# Fitting a helical minibinder to a YwqH-like protein

How can a small protein cover a long, oily strip on a set of helices while accommodating the charged residues along its edges? That was the problem posed by a YwqH-like family protein from Enterococcus. All structures and binding effects described here came from computation, and none was tested experimentally.

Target sequence: MVELGMAEERAKAAKDAAKAQQRAVIVSQLNMTRASLTTLSIKKIELEEKIQKITTALTNIESAKSDFDTGKTSLDDVTIEAESWKGQNATKANTELGQMKTSVQSIGTKIGDAIDTIQDDKTRLERDLERLEAEIAAKNGQVTNLIAQLNSL

Starting binder: DDDDDWEDRIKDQLKDIVREARYALKKYPDIMLRQVENDGDDDDEDDDEKKKAKIKKLVEKIRDVALKAADKMVKALDDEDDDDDDDDDD

A model of the two together, with the target as the first chain:
């Protein structure tokens, strides 16, 4: 009976040491996960700032394109009718008017292409934010699980 | 050195677009206005002079509208600090 009492004391000490080791491992994992969350949170703030900046620029450029398109529409409506003005000078002016319309159309298309590029970049940044938010959510879930493990010891 | 920086790519693209716009919207209207000015000595009726003046005003108005739109586009990119001191053109 005395030897059983000493064996029970040794078994309890070994169980307590195993729990202490388990606790230390979980605390280490918590610290690492929380450090990762801090890094990801900083990246999230930076990415949100980039998205806000590109959104503001896109709005401003779209407004400028709308004004340009209004000017283009007014230009497209301009004609020099033969009964209004005739001769070599009128023919040359009509040629230059046509070339100006073609150039303004080309410029308008290039502005649209620039807007499309900005839109694509914004979409890419928004996808990056979605992935980052999913990673943060997974890390937060891991913290919750590790705390539950600590509480069950 | 960030290839993901949308701002540098778009600034270069829009600078080229604005440069092309300023060139075209100065060049073609200036040529047209020269043809109006040169035509002053051909087959003149008072009616014809009024028609030429109307066309001149129309061309000038369209140039002004289009150049204001191009300038607004430059300004949309240059809301950062810039040197305006050297751009006085009066």
């Amino acid at each position: 009976m005395v030897e059983l009492g000493m064996a029970e004391e040794r078994a309890k000490a070994a169980k307590d040491a195993a729990k202490a080791q388990q606790r230390a491992v979980i605390v280490s994992q918590l610290n690492m996960t929380r450090a990762s969350l801090t890094t990801l949170s900083i990246k999230k703030i930076e990415l949100e700032e980039k998205i806000q900046k590109i959104t503001t620029a896109l709005t401003n450029i779209e407004s400028a394109k709308s004004d340009f398109d209004t000017g283009k529409t007014s230009l497209d409506d301009v004609t020099i009718e033969a009964e209004s003005w005739k001769g070599q000078n009128a023919t040359k002016a009509n040629t230059e008017l046509g070339q100006m319309k073609t150039s303004v159309q080309s410029i308008g298309t290039k502005i649209g292409d620039a807007i499309d590029t900005i839109q694509d970049d914004k979409t890419r940044l928004e996808r990056d934010l979605e992935r980052l938010e999913a990673e943060i959510a997974a890390k937060n879930g891991q913290v919750t699980n590790l705390i539950a493990q600590l509480n069950s010891l | 050195d960030d290839d993901d920086d949308w701002e540098d790519r778009i600034k270069d693209q829009l600078k080229d677009i604005v440069r092309e716009a300023r060139y075209a919207l100065k060049k073609y209207p200036d040529i047209m206005l020269r043809q109006v000015e040169n035509d002053g000595d051909d087959d003149d009726e008072d009616d014809d002079e009024k028609k030429k003046a109307k066309i001149k005003k129309l061309v000038e108005k369209i140039r002004d509208v289009a150049l204001k739109a191009a300038d607004k586009m430059v300004k949309a990119l240059d809301d950062e600090d810039d040197d305006d001191d050297d751009d006085d053109d009066d």

The 90-residue binder laid two helices, joined by an acidic loop, along the site. Each variant was built on the current lead and compared with it. Mutations always refer to the binder.

## Near the target's Trp85 loop

The first variant combined Q35L and K51A. Gln35, in the first helix, had rested on target Asn89, Lys92 and Ala93, and Lys51, in the second, on target Ser84. Predicted affinity rose, and both mutations were kept. Leu35 retained those neighbors and added a backbone hydrogen bond to Asn89, while Ala51 only grazed Ser84. Leucine may have suited the methyl of Ala93 and the aliphatic stem of Lys92, though neither mutation was tried alone.

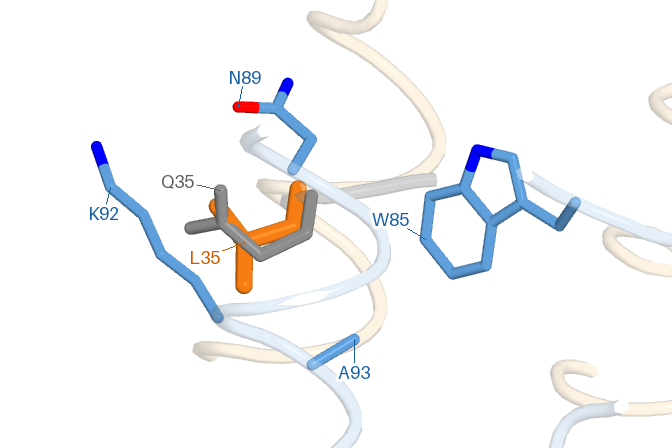
Q35L beside target Trp85, Asn89, Lys92 and Ala93, with the old side chain gray, the new one orange and target residues blue. Here and below, any dashes link polar atoms that lie close in one sampled model; a bond that most other predictions lack is treated as absent in the text.

Next came L58A and L77F. Leu58, in the second helix, had contacted target Val78; Leu77, just past that helix, had no steady partner. The pair was expected to enhance affinity and joined the lead. Ala58 scarcely reached Val78 and Phe77 found no steady contact, but binder Trp6 gained target Leu125 and binder Lys72 hydrogen-bonded to target Ser63. The helices may have settled differently, since the local contacts offered no explanation.

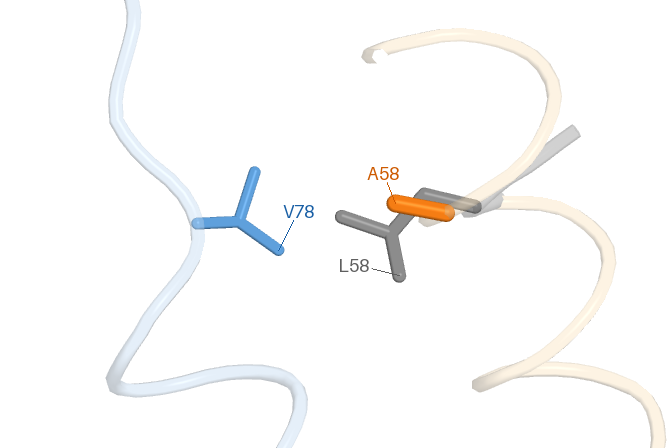
L58A beside target Val78.

## The first helix and its exit

I17L and L35I swapped isomers. Ile17 had lain against target Lys110 and Ile111, and Leu35 against target Asn89, Lys92 and Ala93. Predicted affinity fell sharply. Leu17 kept the same partners, while Ile35 added target Trp85 but lost the backbone hydrogen bond, and binder Trp6 left target Leu125. With hydrophobicity nearly unchanged, side-chain branching at one or both positions probably mattered.

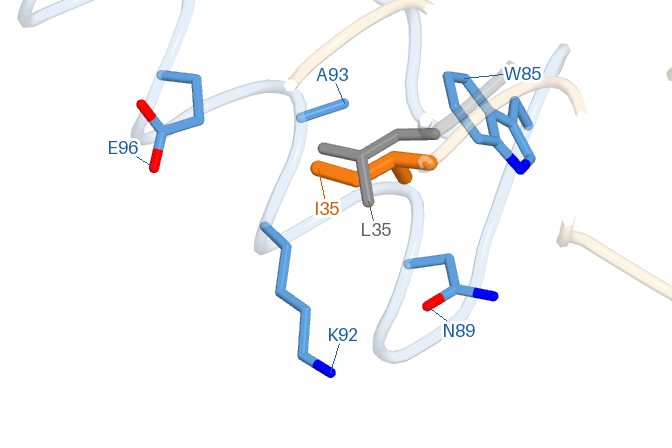
L35I near target Trp85, Asn89, Lys92 and Ala93.

I17D was then paired with D39F. Ile17 had covered target Lys110 and Ile111, while Asp39, in the loop, had touched target Asn89 and hydrogen-bonded to Trp85. The variant was predicted to be strongly deleterious, and no reliable bound structure emerged. Burying a carboxylate against Ile111 could have been costly, as could losing the hydrogen bond, which phenylalanine's side chain cannot make.

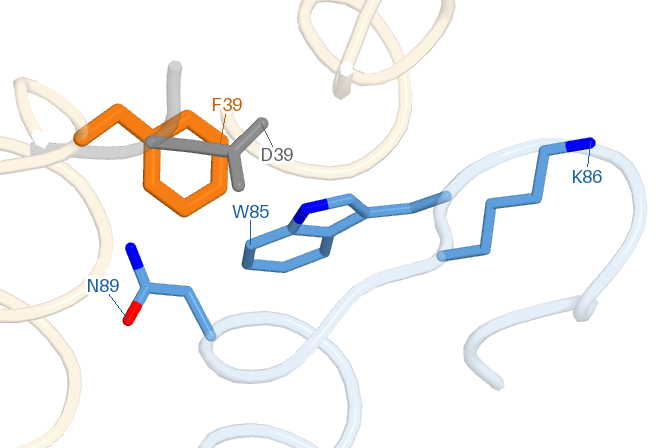
D39F near target Trp85, Lys86 and Asn89.

D3Y and M32N changed Asp3, which had no steady partner, and Met32, which had rested on target Glu96 and Leu97. This was expected to reduce affinity greatly. Again the binder could not be placed with confidence. A short, polar asparagine facing Leu97 was the likelier cause, although the tyrosine could not be excluded.

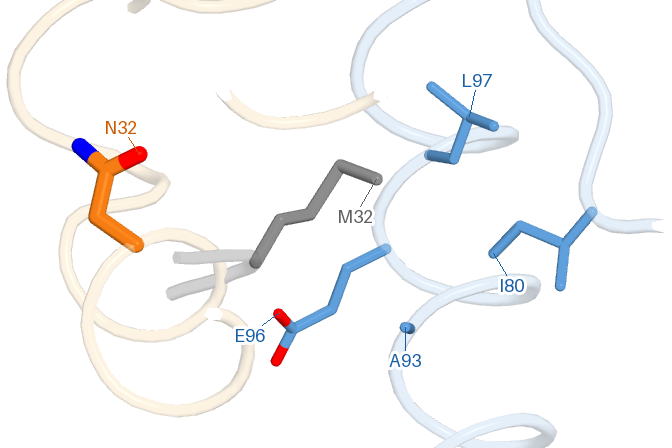
M32N near target Ile80, Ala93, Glu96 and Leu97.

In the E20R and E45I variant, the original Glu20 had touched target Ile107 and formed a salt bridge with Lys110; Glu45, in the loop, had no regular contact. Predicted affinity fell. Arg20 reached the same residues but put a positive charge beside Lys110, and Ile45 stayed unengaged. Trading attraction for repulsion probably explained the loss.

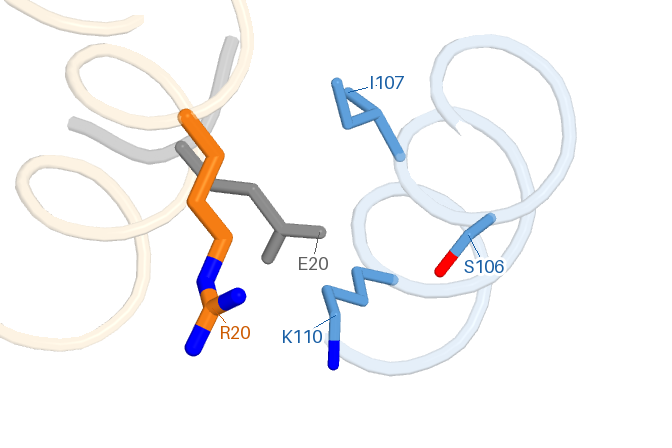
E20R beside target Ser106, Ile107 and Lys110.

## The connecting loop

D43E and E45R altered loop residues that had no lasting hold on the target. The result was predicted to be neutral, so the lead stood. Glu43 remained free and Arg45 merely brushed target Glu83, apparently too little for the charge reversal to matter.

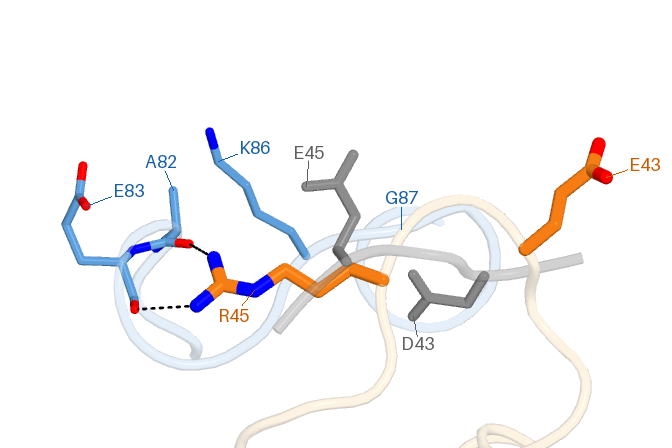
E45R and D43E near target Ala82, Glu83, Lys86 and Gly87.

Another variant combined D43N with E45R at the same unengaged positions. Predicted affinity hardly moved. Asn43 found no partner, and Arg45 now skimmed target Lys86, suggesting a mobile segment with no fixed docking place.

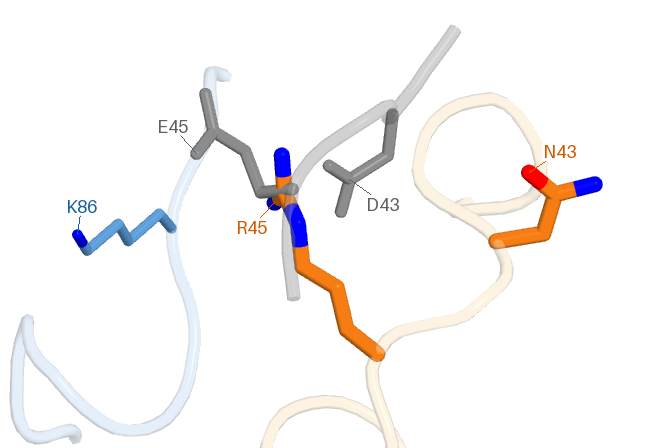
E45R and D43N near target Lys86, with the old binder overlaid on the new pose.

## Both helices and the loop between them

L35Y and A58Q enlarged Leu35, which had sat on target Asn89, Lys92 and Ala93, and Ala58, which had grazed target Val78. Affinity was expected to stay about level, and neither was retained. Tyr35 kept those neighbors without the backbone hydrogen bond, while Gln58 leaned on Val78. Both sites seemed to have spare room, and losing that bond was probably not enough to explain the earlier isomer result.

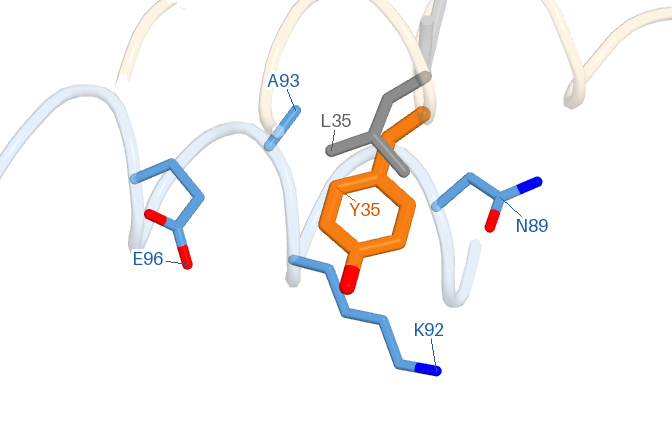
L35Y beside target Asn89, Lys92, Ala93 and Glu96.

D39I and V65T followed. Asp39 had hydrogen-bonded to target Trp85 and touched Asn89; Val65, in the second helix, had lightly met target Asp67 and Gly71. Predicted affinity dropped steeply. Ile39 touched Trp85 without a hydrogen bond, and Thr65 settled on Gly71. Both variants with a nonpolar residue at 39 had now fared badly, pointing to a need for polarity there, though each carried another mutation.

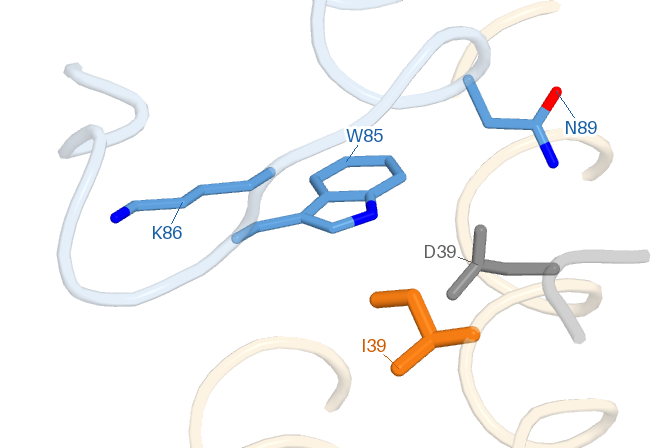
D39I near target Trp85, Lys86 and Asn89.

E45Q and D47E changed the uncommitted Glu45 and Asp47, which had brushed target Ser84 from the start of the second helix. They were predicted to be neutral. Gln45 stayed free and Glu47 remained marginal, as one might expect for largely exposed positions.

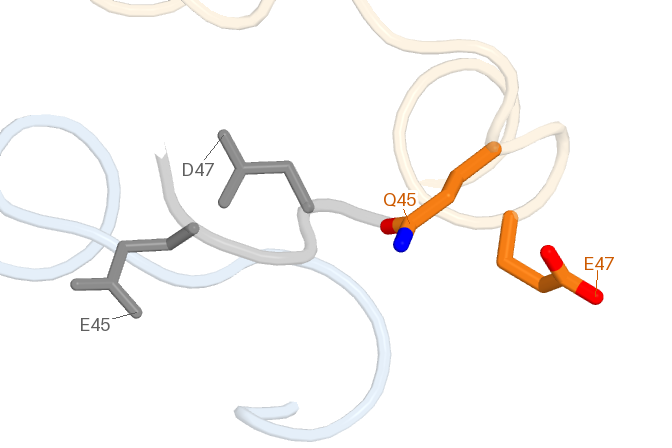
D47E and E45Q, with the old binder overlaid on the new pose and no target residue near enough to draw.

I17V and Y28S shortened first-helix side chains. Ile17 had contacted target Lys110 and Ile111, and Tyr28 had spanned target Glu96, Gln99 and Met100. A large reduction in affinity was expected. Val17 no longer reached Ile111; Ser28 kept Met100 and hydrogen-bonded to Glu96 but lost Gln99. Binder Leu14 also left target Ile61. The new bond probably could not repay the lost nonpolar packing.

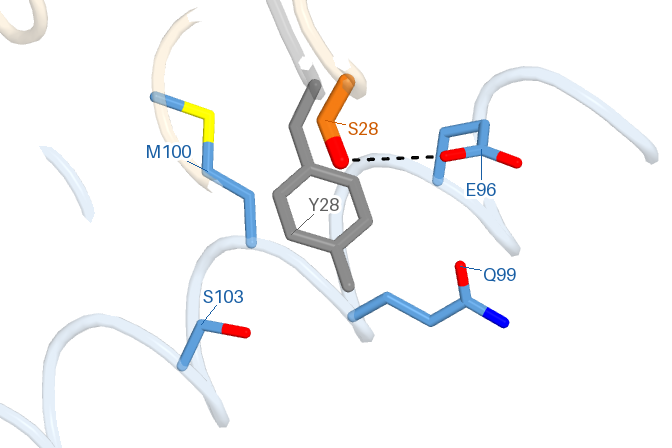
Y28S near target Glu96, Gln99, Met100 and Ser103.

## Facing the target's Leu97, Asp67 and Met100

M32L came with D48S. Met32 had lain on target Glu96 and Leu97, and Asp48, early in the second helix, had only skirted target Ser84. The pair was predicted to be beneficial and entered the lead. Leu32 added target Ala93, Ser48 made a backbone-to-backbone hydrogen bond with Ser84, and binder Ile62 gained target Gly71 and Val104. A snugger hydrophobic fit, a closer backbone approach or both may have helped.

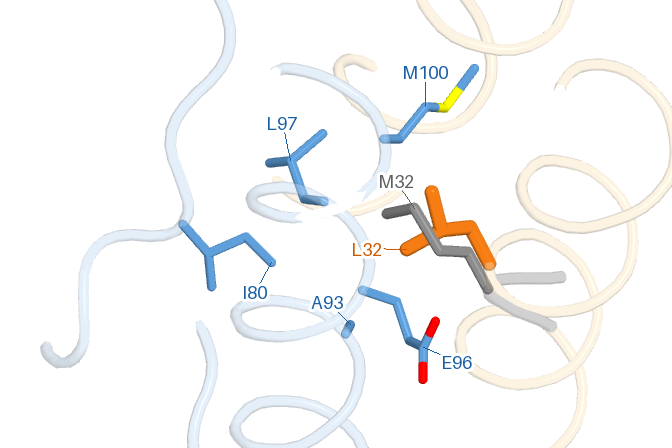
M32L near target Ile80, Ala93, Glu96, Leu97 and Met100.

V65M and A69I added bulk to the second helix, where Val65 had touched target Asp67 and Ala69 target Ala64. Predicted affinity declined. Met65 shifted to Gly71, and Ile69 reached Asp67 and Phe68 as well as Ala64. However, binder Ile62 lost target Val104 and binder Ala66 lost Phe68, suggesting that the larger groups had displaced the helix.

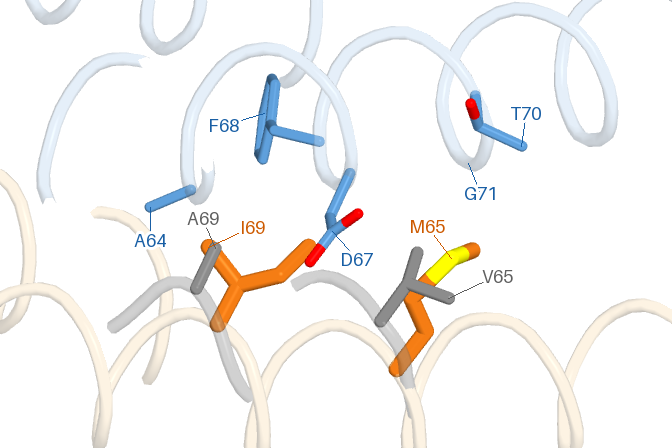
A69I and V65M near target Ala64, Asp67, Phe68 and Gly71.

A24V and Y28Q changed Ala24, which had grazed target Ser103 and Ile107, and Tyr28, which had covered target Gln99 and Met100. Predicted affinity was essentially unchanged, and neither was adopted. Val24 pressed on Ser103 and Ile107, while Gln28 kept Met100 and hydrogen-bonded to Ser103. These contacts may have offset the missing ring, so tyrosine did not seem essential.

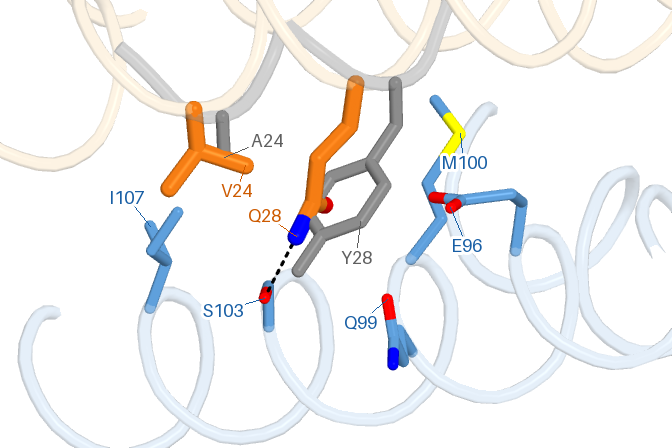
Y28Q and A24V near target Gln99, Met100, Ser103 and Ile107.

## What this target wants from a binder

The best design carried Q35L, K51A, L58A, L77F, M32L and D48S. Its interface was modeled with confidence, and its predicted affinity was far above that of the start.

Final binder: DDDDDWEDRIKDQLKDIVREARYALKKYPDILLRLVENDGDDDDEDDSEKAKAKIKKAVEKIRDVALKAADKMVKAFDDEDDDDDDDDDD

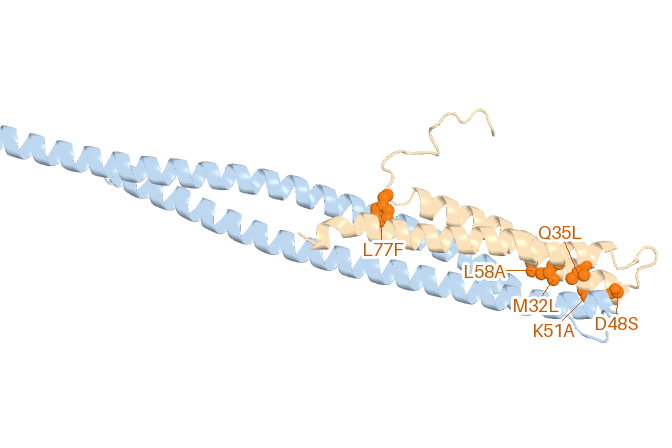
The final complex, with the target pale blue, the binder pale orange and side chains differing from the start as orange spheres.

The predictions favored a nonpolar ridge along the binder's first helix. Trp6, Ile10 and Leu14, never varied, covered target Ile54, Ile118 and Ile61. Isoleucine was preferred at 17, against target Ile111, as every variant replacing it fared much worse. Leucine suited 32 and 35, around target Ala93 and Leu97, with tyrosine tolerated at 35. In the second helix, Ile55 and Ile62 supplied further hydrophobic contact, and modest side chains were favored at 65 and 69.

At the edges, the models favored an acid at 20 for target Lys110, a hydrogen-bonding residue at 39 for target Trp85, and serine at 48 beside target Ser84. Positions 43, 45 and 47 tolerated varied polar residues. Because mutations came in pairs, these preferences remained inferences, but they argued against short polar groups in the ridge, positive charge beside Lys110, nonpolar residues at 39 and crowding near target Phe68.